Nanobody substitutions against an Acidobacteriota nucleotidyltransferase domain

The starting design is a 125-residue nanobody (VHH) with no well-defined position on its target, a polymerase beta nucleotidyltransferase domain-containing protein from Acidobacteriota. All structures and binding changes here are computed, and none has been checked by measurement.

Target sequence: MKMATGFIDKDAVLAARNLLRSMGATQVFIFGSAAKGRLRPDSDVDMAATGLPSQVYFSAVSKASDLLGRPVDLVDLDEPTPLVGYLLASGELVRVE

Starting design: QVQLVESGGGVVQTGDSLMLSCTVSGHTLSIFDMGWFRQTPRKQREFVAAIAASDGSTIYGNSVKGRFTVSRDNAKNMVYLRMNSLKPEDTAVYFCAVKPARGVTYPPGRPGIYWGQGTQVTVSS

The two are predicted to dock like this:
Amino acid sequence: MKMATGFIDKDAVLAARNLLRSMGATQVFIFGSAAKGRLRPDSDVDMAATGLPSQVYFSAVSKASDLLGRPVDLVDLDEPTPLVGYLLASGELVRVE
Amino acid sequence: QVQLVESGGGVVQTGDSLMLSCTVSGHTLSIFDMGWFRQTPRKQREFVAAIAASDGSTIYGNSVKGRFTVSRDNAKNMVYLRMNSLKPEDTAVYFCAVKPARGVTYPPGRPGIYWGQGTQVTVSS
């Protein structure tokens, strides 16, 4: 098995989701290696959100990283980029309940 | 390719003021929301300040409110962080960061934040 090992703490992910929602996010997701249970020890956690106000985006990244104890890549799903289009269409986004 | 270069770091005394600059190249600054972060060893990057492209509105981290001011000069493609009343706790590597503002279509290599390489600020007691 060639899988990277490492799990993100589900309670920490839920705390990050709650933080992002308290800052205005409407939907919060994980994707990439964290969502697949393949998170490497040195990898960022891939998260995505809708509805997050632009002015709090940078502080949201910082606060989510603190809660997860590792760097967070936060994709702004309201941004009109090809990657956002792909993520929304592909089913790779896993909603954080 | 968007590149960010910070400057203006150095060694200062408690209570001093310092201004950091960030030069943005490879694209005009006007389409970017801009932010400043700082990092000490063994900690995640801490949010310091941000300034929006759309209306120039600013937001600050709690630890720096009232002491730091972020500003931008789109004509010079520069962002600034004025740091007053510096404390030893402000010692860190400071990074500038950009993200394309919403409603602006631009094909970046990756979504999310583009980072500078950082400049060291050391505040002696």

Numbering runs sequentially along each chain and follows no antibody scheme. Every substitution is in the binder, and each trial is compared with the parent sequence, the best design up to that point.

Trial 1 makes G103->S and G112->N in CDR3. Assuming the binder acquires both, the complex is predicted to be more stable. A defined pose appears, with N112 hydrogen bonding to target Y57 and the backbone of target L74, while S103 has no lasting contact. The amide plausibly anchors the loop, though replacing either glycine could also stiffen it. Both substitutions carry forward.

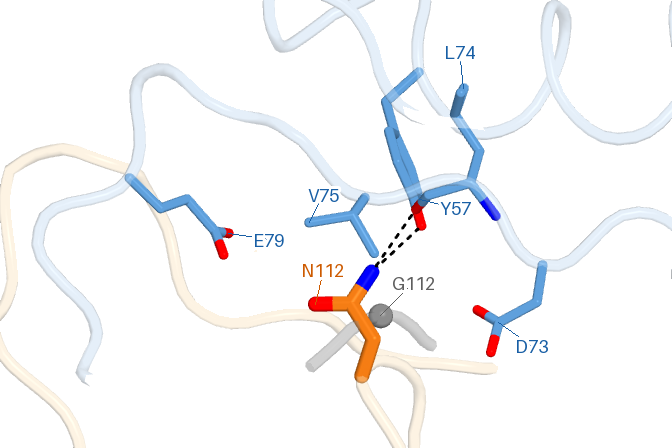
G112->N near target Y57, D73, L74 and V75, with the old side chain gray, the new one orange and the target blue. Only one of the repeated predictions is pictured each time, with dashes for its possible hydrogen bonds; the text counts only contacts that most of the models share.

Trial 2 places G35->T in CDR1 and T105->Y in CDR3. With these, the binder appears to fall far behind the parent sequence in predicted binding. G35 had grazed target F58 and T105 target P80, and the variant has no reliable pose. Either larger residue may crowd its site.

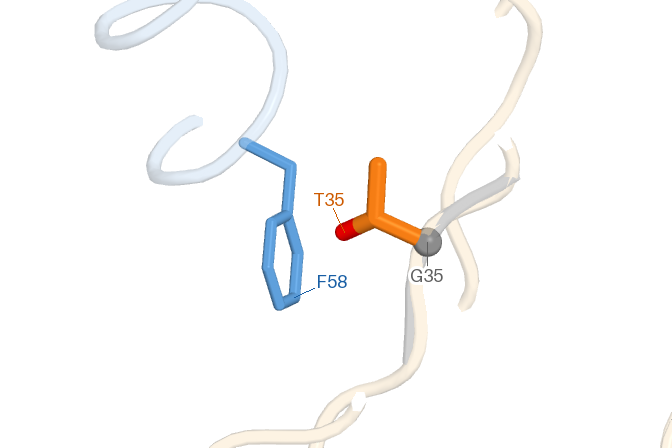
G35->T beside target F58, overlaid on the parent pose.

In trial 3, if the binder takes on S57->E in CDR2 and K99->Y in CDR3, its modelled engagement is severely impaired. Binder S57 only brushed target Q55, but K99 lay against target Y57 and F58 and formed salt bridges with D76 and E79. Tyrosine cannot supply that positive charge, which may be why the pose dissolves.

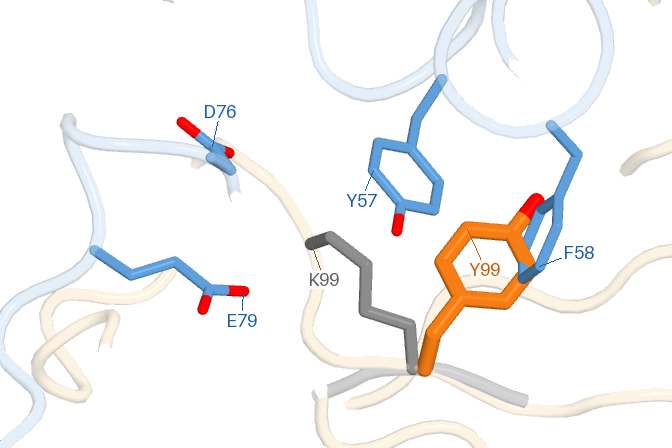
K99->Y near target Y57, F58, D76 and E79, overlaid on the parent pose.

Trial 4 pairs G35->E with A52->F in CDR2, and the complex is expected to be much less stable. The original small residues lightly touched target F58 and Q55, respectively. A carboxylate beside an aromatic ring, or the bulk of the new phenylalanine, could account for the loss of a clear pose.

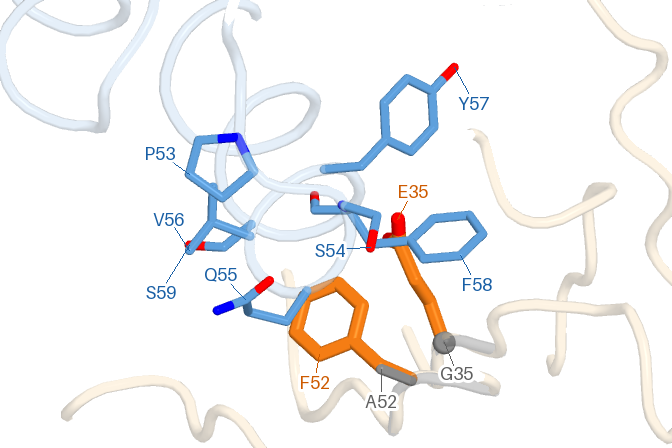
G35->E and A52->F near target S54, Q55 and F58, overlaid on the parent pose.

With I59->L in CDR2 and I113->F in CDR3, the trial 5 binder is predicted to underperform the parent sequence. Binder I59 rested on target V56, and I113 on target Y57 and F58. Both replacements remain hydrophobic, yet the pose becomes uncertain, suggesting that shape matters at one or both sites.

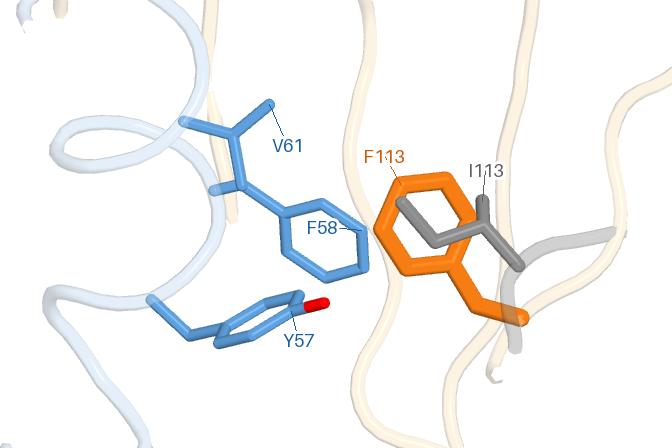
I113->F near target Y57, F58 and V61.

If the binder takes on D33->L in CDR1 and K99->Y, as in trial 6, computed engagement drops sharply. D33 had skimmed target S54 and F58, and no settled pose remains. The result resembles trial 3, consistent with a need for the lysine's salt bridges, although neither trial tests K99 alone.

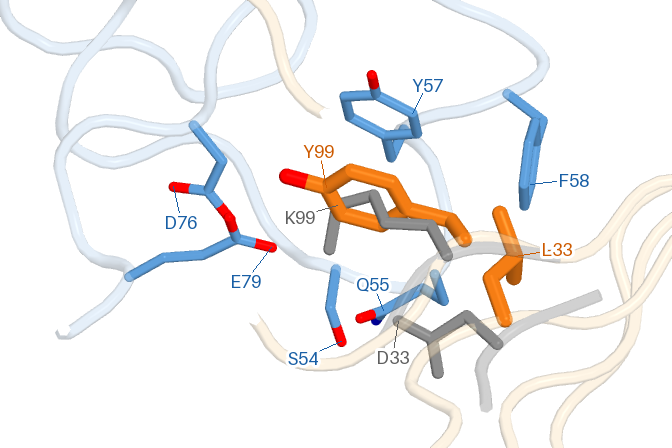
K99->Y and D33->L near target S54, F58, D76 and E79, overlaid on the parent pose.

Trial 7 combines D33->S and G35->T, and the predicted complex is far less stable. Both CDR1 positions had only marginal contact with target F58, which does little to explain why the pose is lost. They may help shape the binder's own surface around that ring.

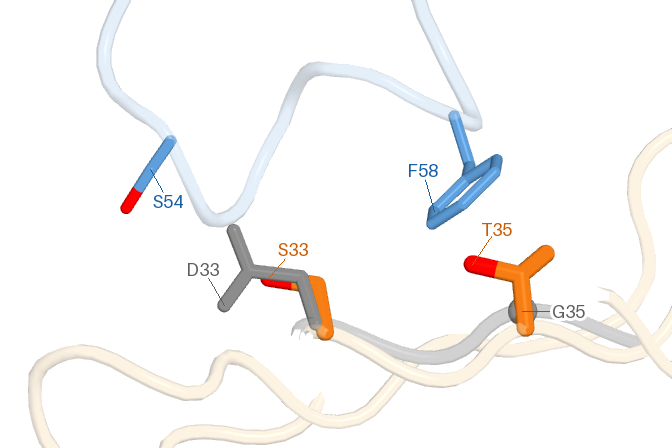
D33->S and G35->T near target S54 and F58, overlaid on the parent pose.

With D33->N and I113->L in trial 8, the binder appears, in the model, much weaker than the parent sequence. These conservative changes remove a charge near target S54 and F58 and move a branch point against target Y57 and F58. The variant cannot be placed reliably, and either change could be responsible.

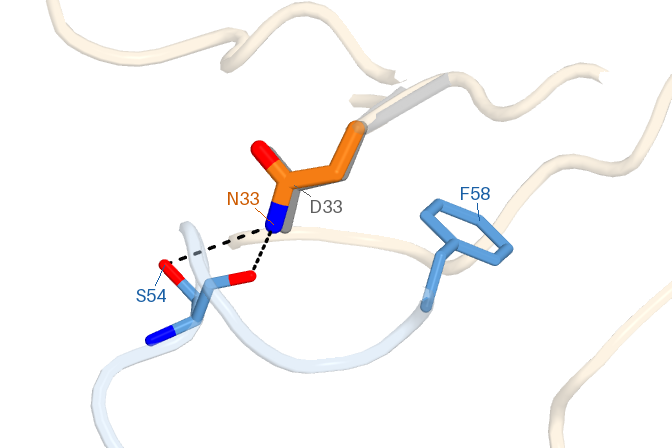
D33->N near target S54 and F58.

In trial 9, if the binder takes on G35->E and N112->Y, engagement is predicted to be heavily impaired. A long aromatic side chain is unlikely to reproduce the asparagine's hydrogen bonds to target Y57 and L74. However, G35->E also appears in trial 4 and could by itself explain the undefined pose.

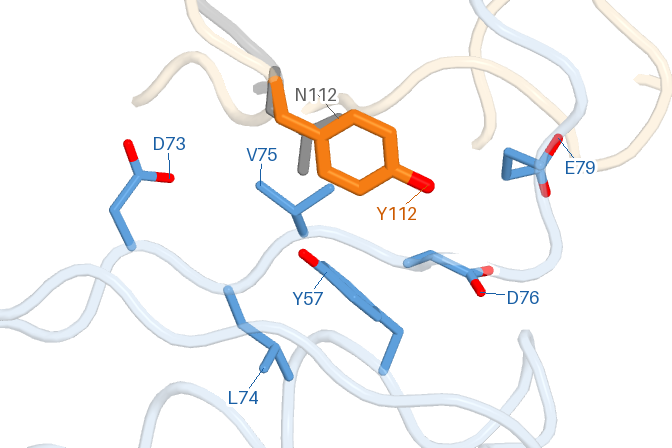
N112->Y near target Y57, D73, L74 and V75.

Trial 10 introduces A52->L in CDR2 and A101->S in CDR3. Assuming both are present, the complex is predicted to be far more stable. Where alanine just reached target Q55, L52 presses against target S54 and Q55, probably filling spare room. S101 gains a light touch on target E79.

The surrounding interface also shifts. Binder D33 settles onto target F58, Q44 onto S65 and N112 onto V75. Binder I59 leaves target V56, I113 leaves F58, and R110 loses a salt bridge with target D46. The gain belongs to the pair, and both substitutions join the parent sequence.

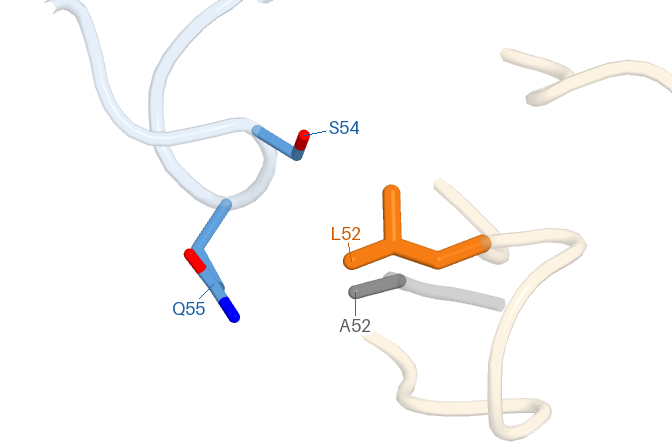
A52->L beside target S54 and Q55.

With D33->L and G35->Q, the trial 11 binder is expected to bind far less well than the new parent sequence. D33 had been lying against target F58, with G35 at the ring's edge. Leucine might seem a natural partner for phenylalanine, but the pair yields no dependable pose, perhaps because it adds too much bulk.

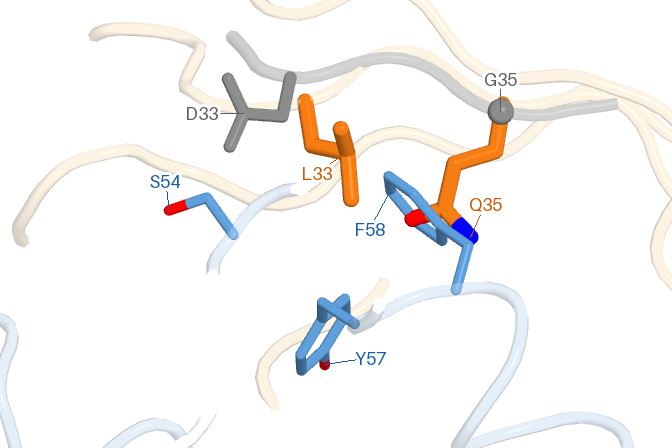
D33->L and G35->Q near target S54, Y57 and F58, overlaid on the parent pose.

If the binder takes on L52->T and, in CDR3, Y106->R, as in trial 12, modelled engagement is greatly reduced and the pose is unresolved. The shorter threonine probably gives up leucine's fit against target S54 and Q55. Arginine also brings a charge to where Y106 brushed the hydrophobic target L83.

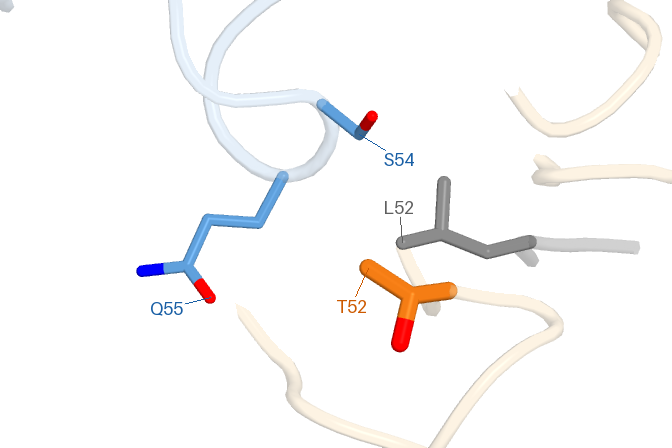
L52->T beside target S54 and Q55.

Trial 13 makes G35->L and N112->R, and the computed complex is much less stable, with no consistent placement. N112 had hydrogen bonded to target Y57 and L74 and nestled against V75. Arginine may be too long for that site, but the accompanying change beside target F58 prevents a firm conclusion.

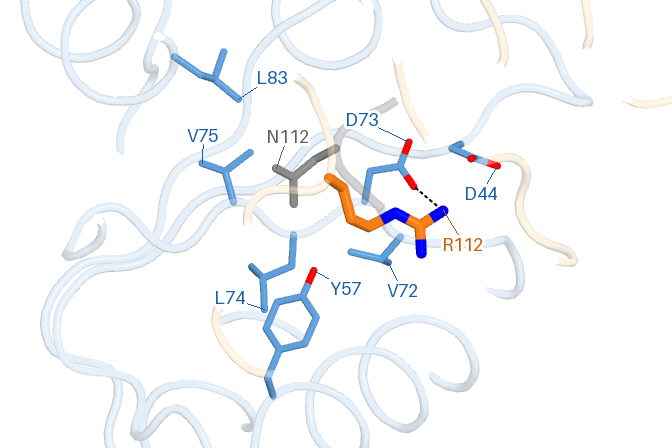
N112->R near target Y57, D73, L74 and V75.

With R110->L and P111->L in CDR3, the trial 14 binder appears to roughly match the parent sequence in predicted binding. Position 110 still grazes target L83, while position 111 loses a faint contact with target D73. Binder I113 also comes away from target Y57 and V61. The substituted positions seem peripheral, and the parent sequence is kept.

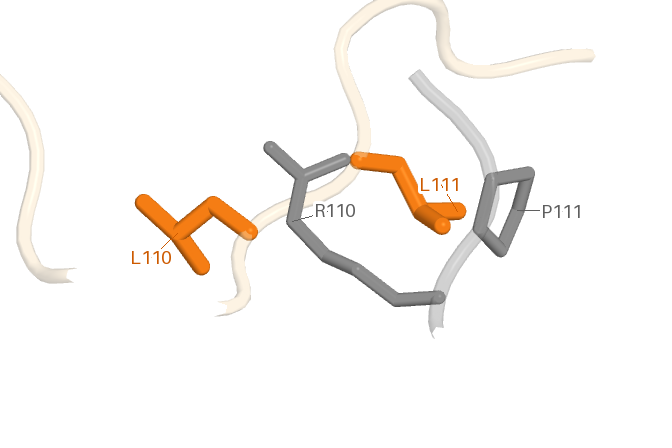
R110->L and P111->L, with the old binder overlaid on the new pose and no target residue close enough to draw.

In trial 15, if the binder takes on S54->K in CDR2 and R102->Y in CDR3, its engagement is predicted to be enhanced. Binder position 54 has no persistent target contact before or after. R102 only skirted target E79 and P80, whereas Y102 lies on P80 and hydrogen bonds to E79 through its own backbone. Aromatic rings pair well with proline, making this the likelier source of the gain, though it is not isolated. Both substitutions carry forward.

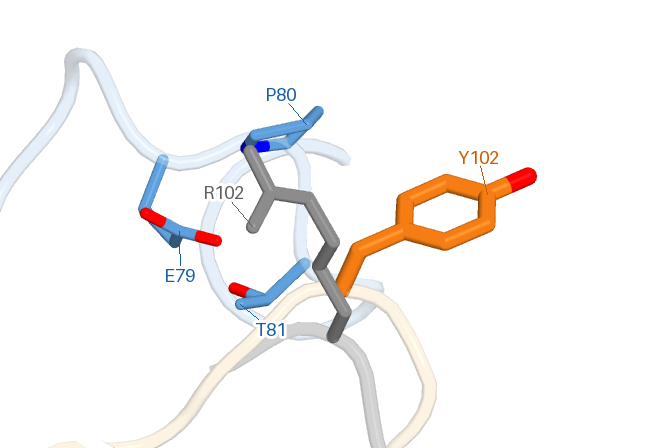
R102->Y near target E79, P80 and T81.

Trial 16 brings G35->P together with A97->F at the base of CDR3, and the complex is expected to be far less stable. Both original residues sat at the fringe of target F58. Proline may distort the backbone and phenylalanine may fill space that the target's ring needs, and no clear pose emerges.

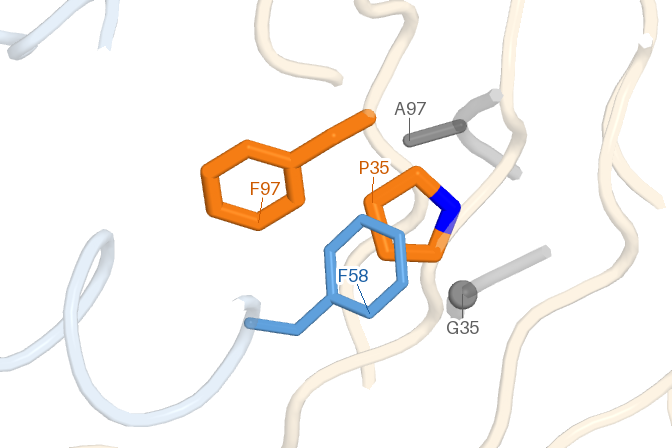
G35->P and A97->F beside target F58.

With G35->S and K99->I in trial 17, the binder is predicted to trail the parent sequence by a wide margin and has no firm pose. K99 had lain along target Y57, F58 and D76, forming a salt bridge with D76. Isoleucine is hydrophobic like the lysine's stem but lacks its charge, and even serine may be too large near target F58.

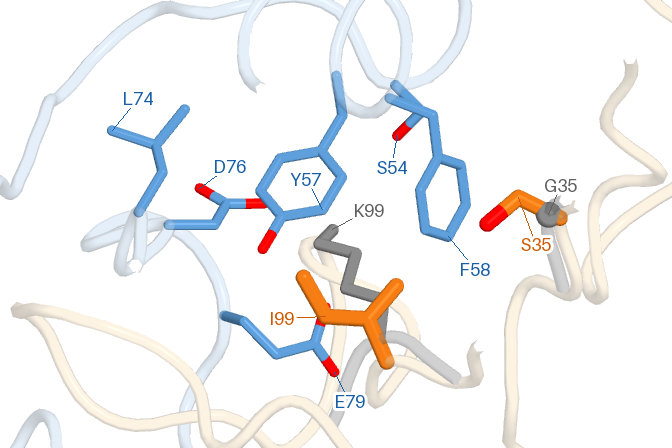
K99->I and G35->S near target Y57, F58 and D76, overlaid on the parent pose.

The best design overall comes from trial 15 and carries A52->L, S54->K, A101->S, R102->Y, G103->S and G112->N. It has a confidently modelled interface and is predicted to bind far better than the start.

Final design: QVQLVESGGGVVQTGDSLMLSCTVSGHTLSIFDMGWFRQTPRKQREFVAAILAKDGSTIYGNSVKGRFTVSRDNAKNMVYLRMNSLKPEDTAVYFCAVKPSYSVTYPPGRPNIYWGQGTQVTVSS

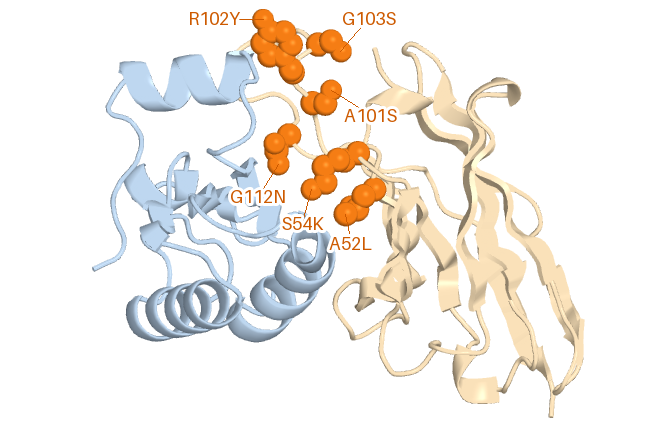
The whole final complex, with the target pale blue, the binder pale orange and side chains that differ from the start as orange spheres.

The predictions favor a binder that closely surrounds target F58, using D33, A50, K99 and the framework aromatics F37 and F47. Nearby, they favor leucine at binder position 52 against target S54 and Q55, I59 against Q55, and I113 against target Y57 and V61. The framework also reaches target S62 through the backbones of R45 and F47, and target S65, G69 and R70 through Q44.

In CDR3, the preferred side chains are a long, positive one at 99 for target D76, an aromatic at 102 for target P80, and a compact amide at 112 for target D73 to V75, with Y106 covering target L83. Binder positions 110 and 111 appear tolerant, though leucines there bring no predicted gain.

The predictions argue against replacing G35, changing D33, removing the charge of K99, enlarging N112 or reshaping I113. Every variant that does so loses its pose, but each carries a second substitution, so these cautions are inferences from recurring patterns.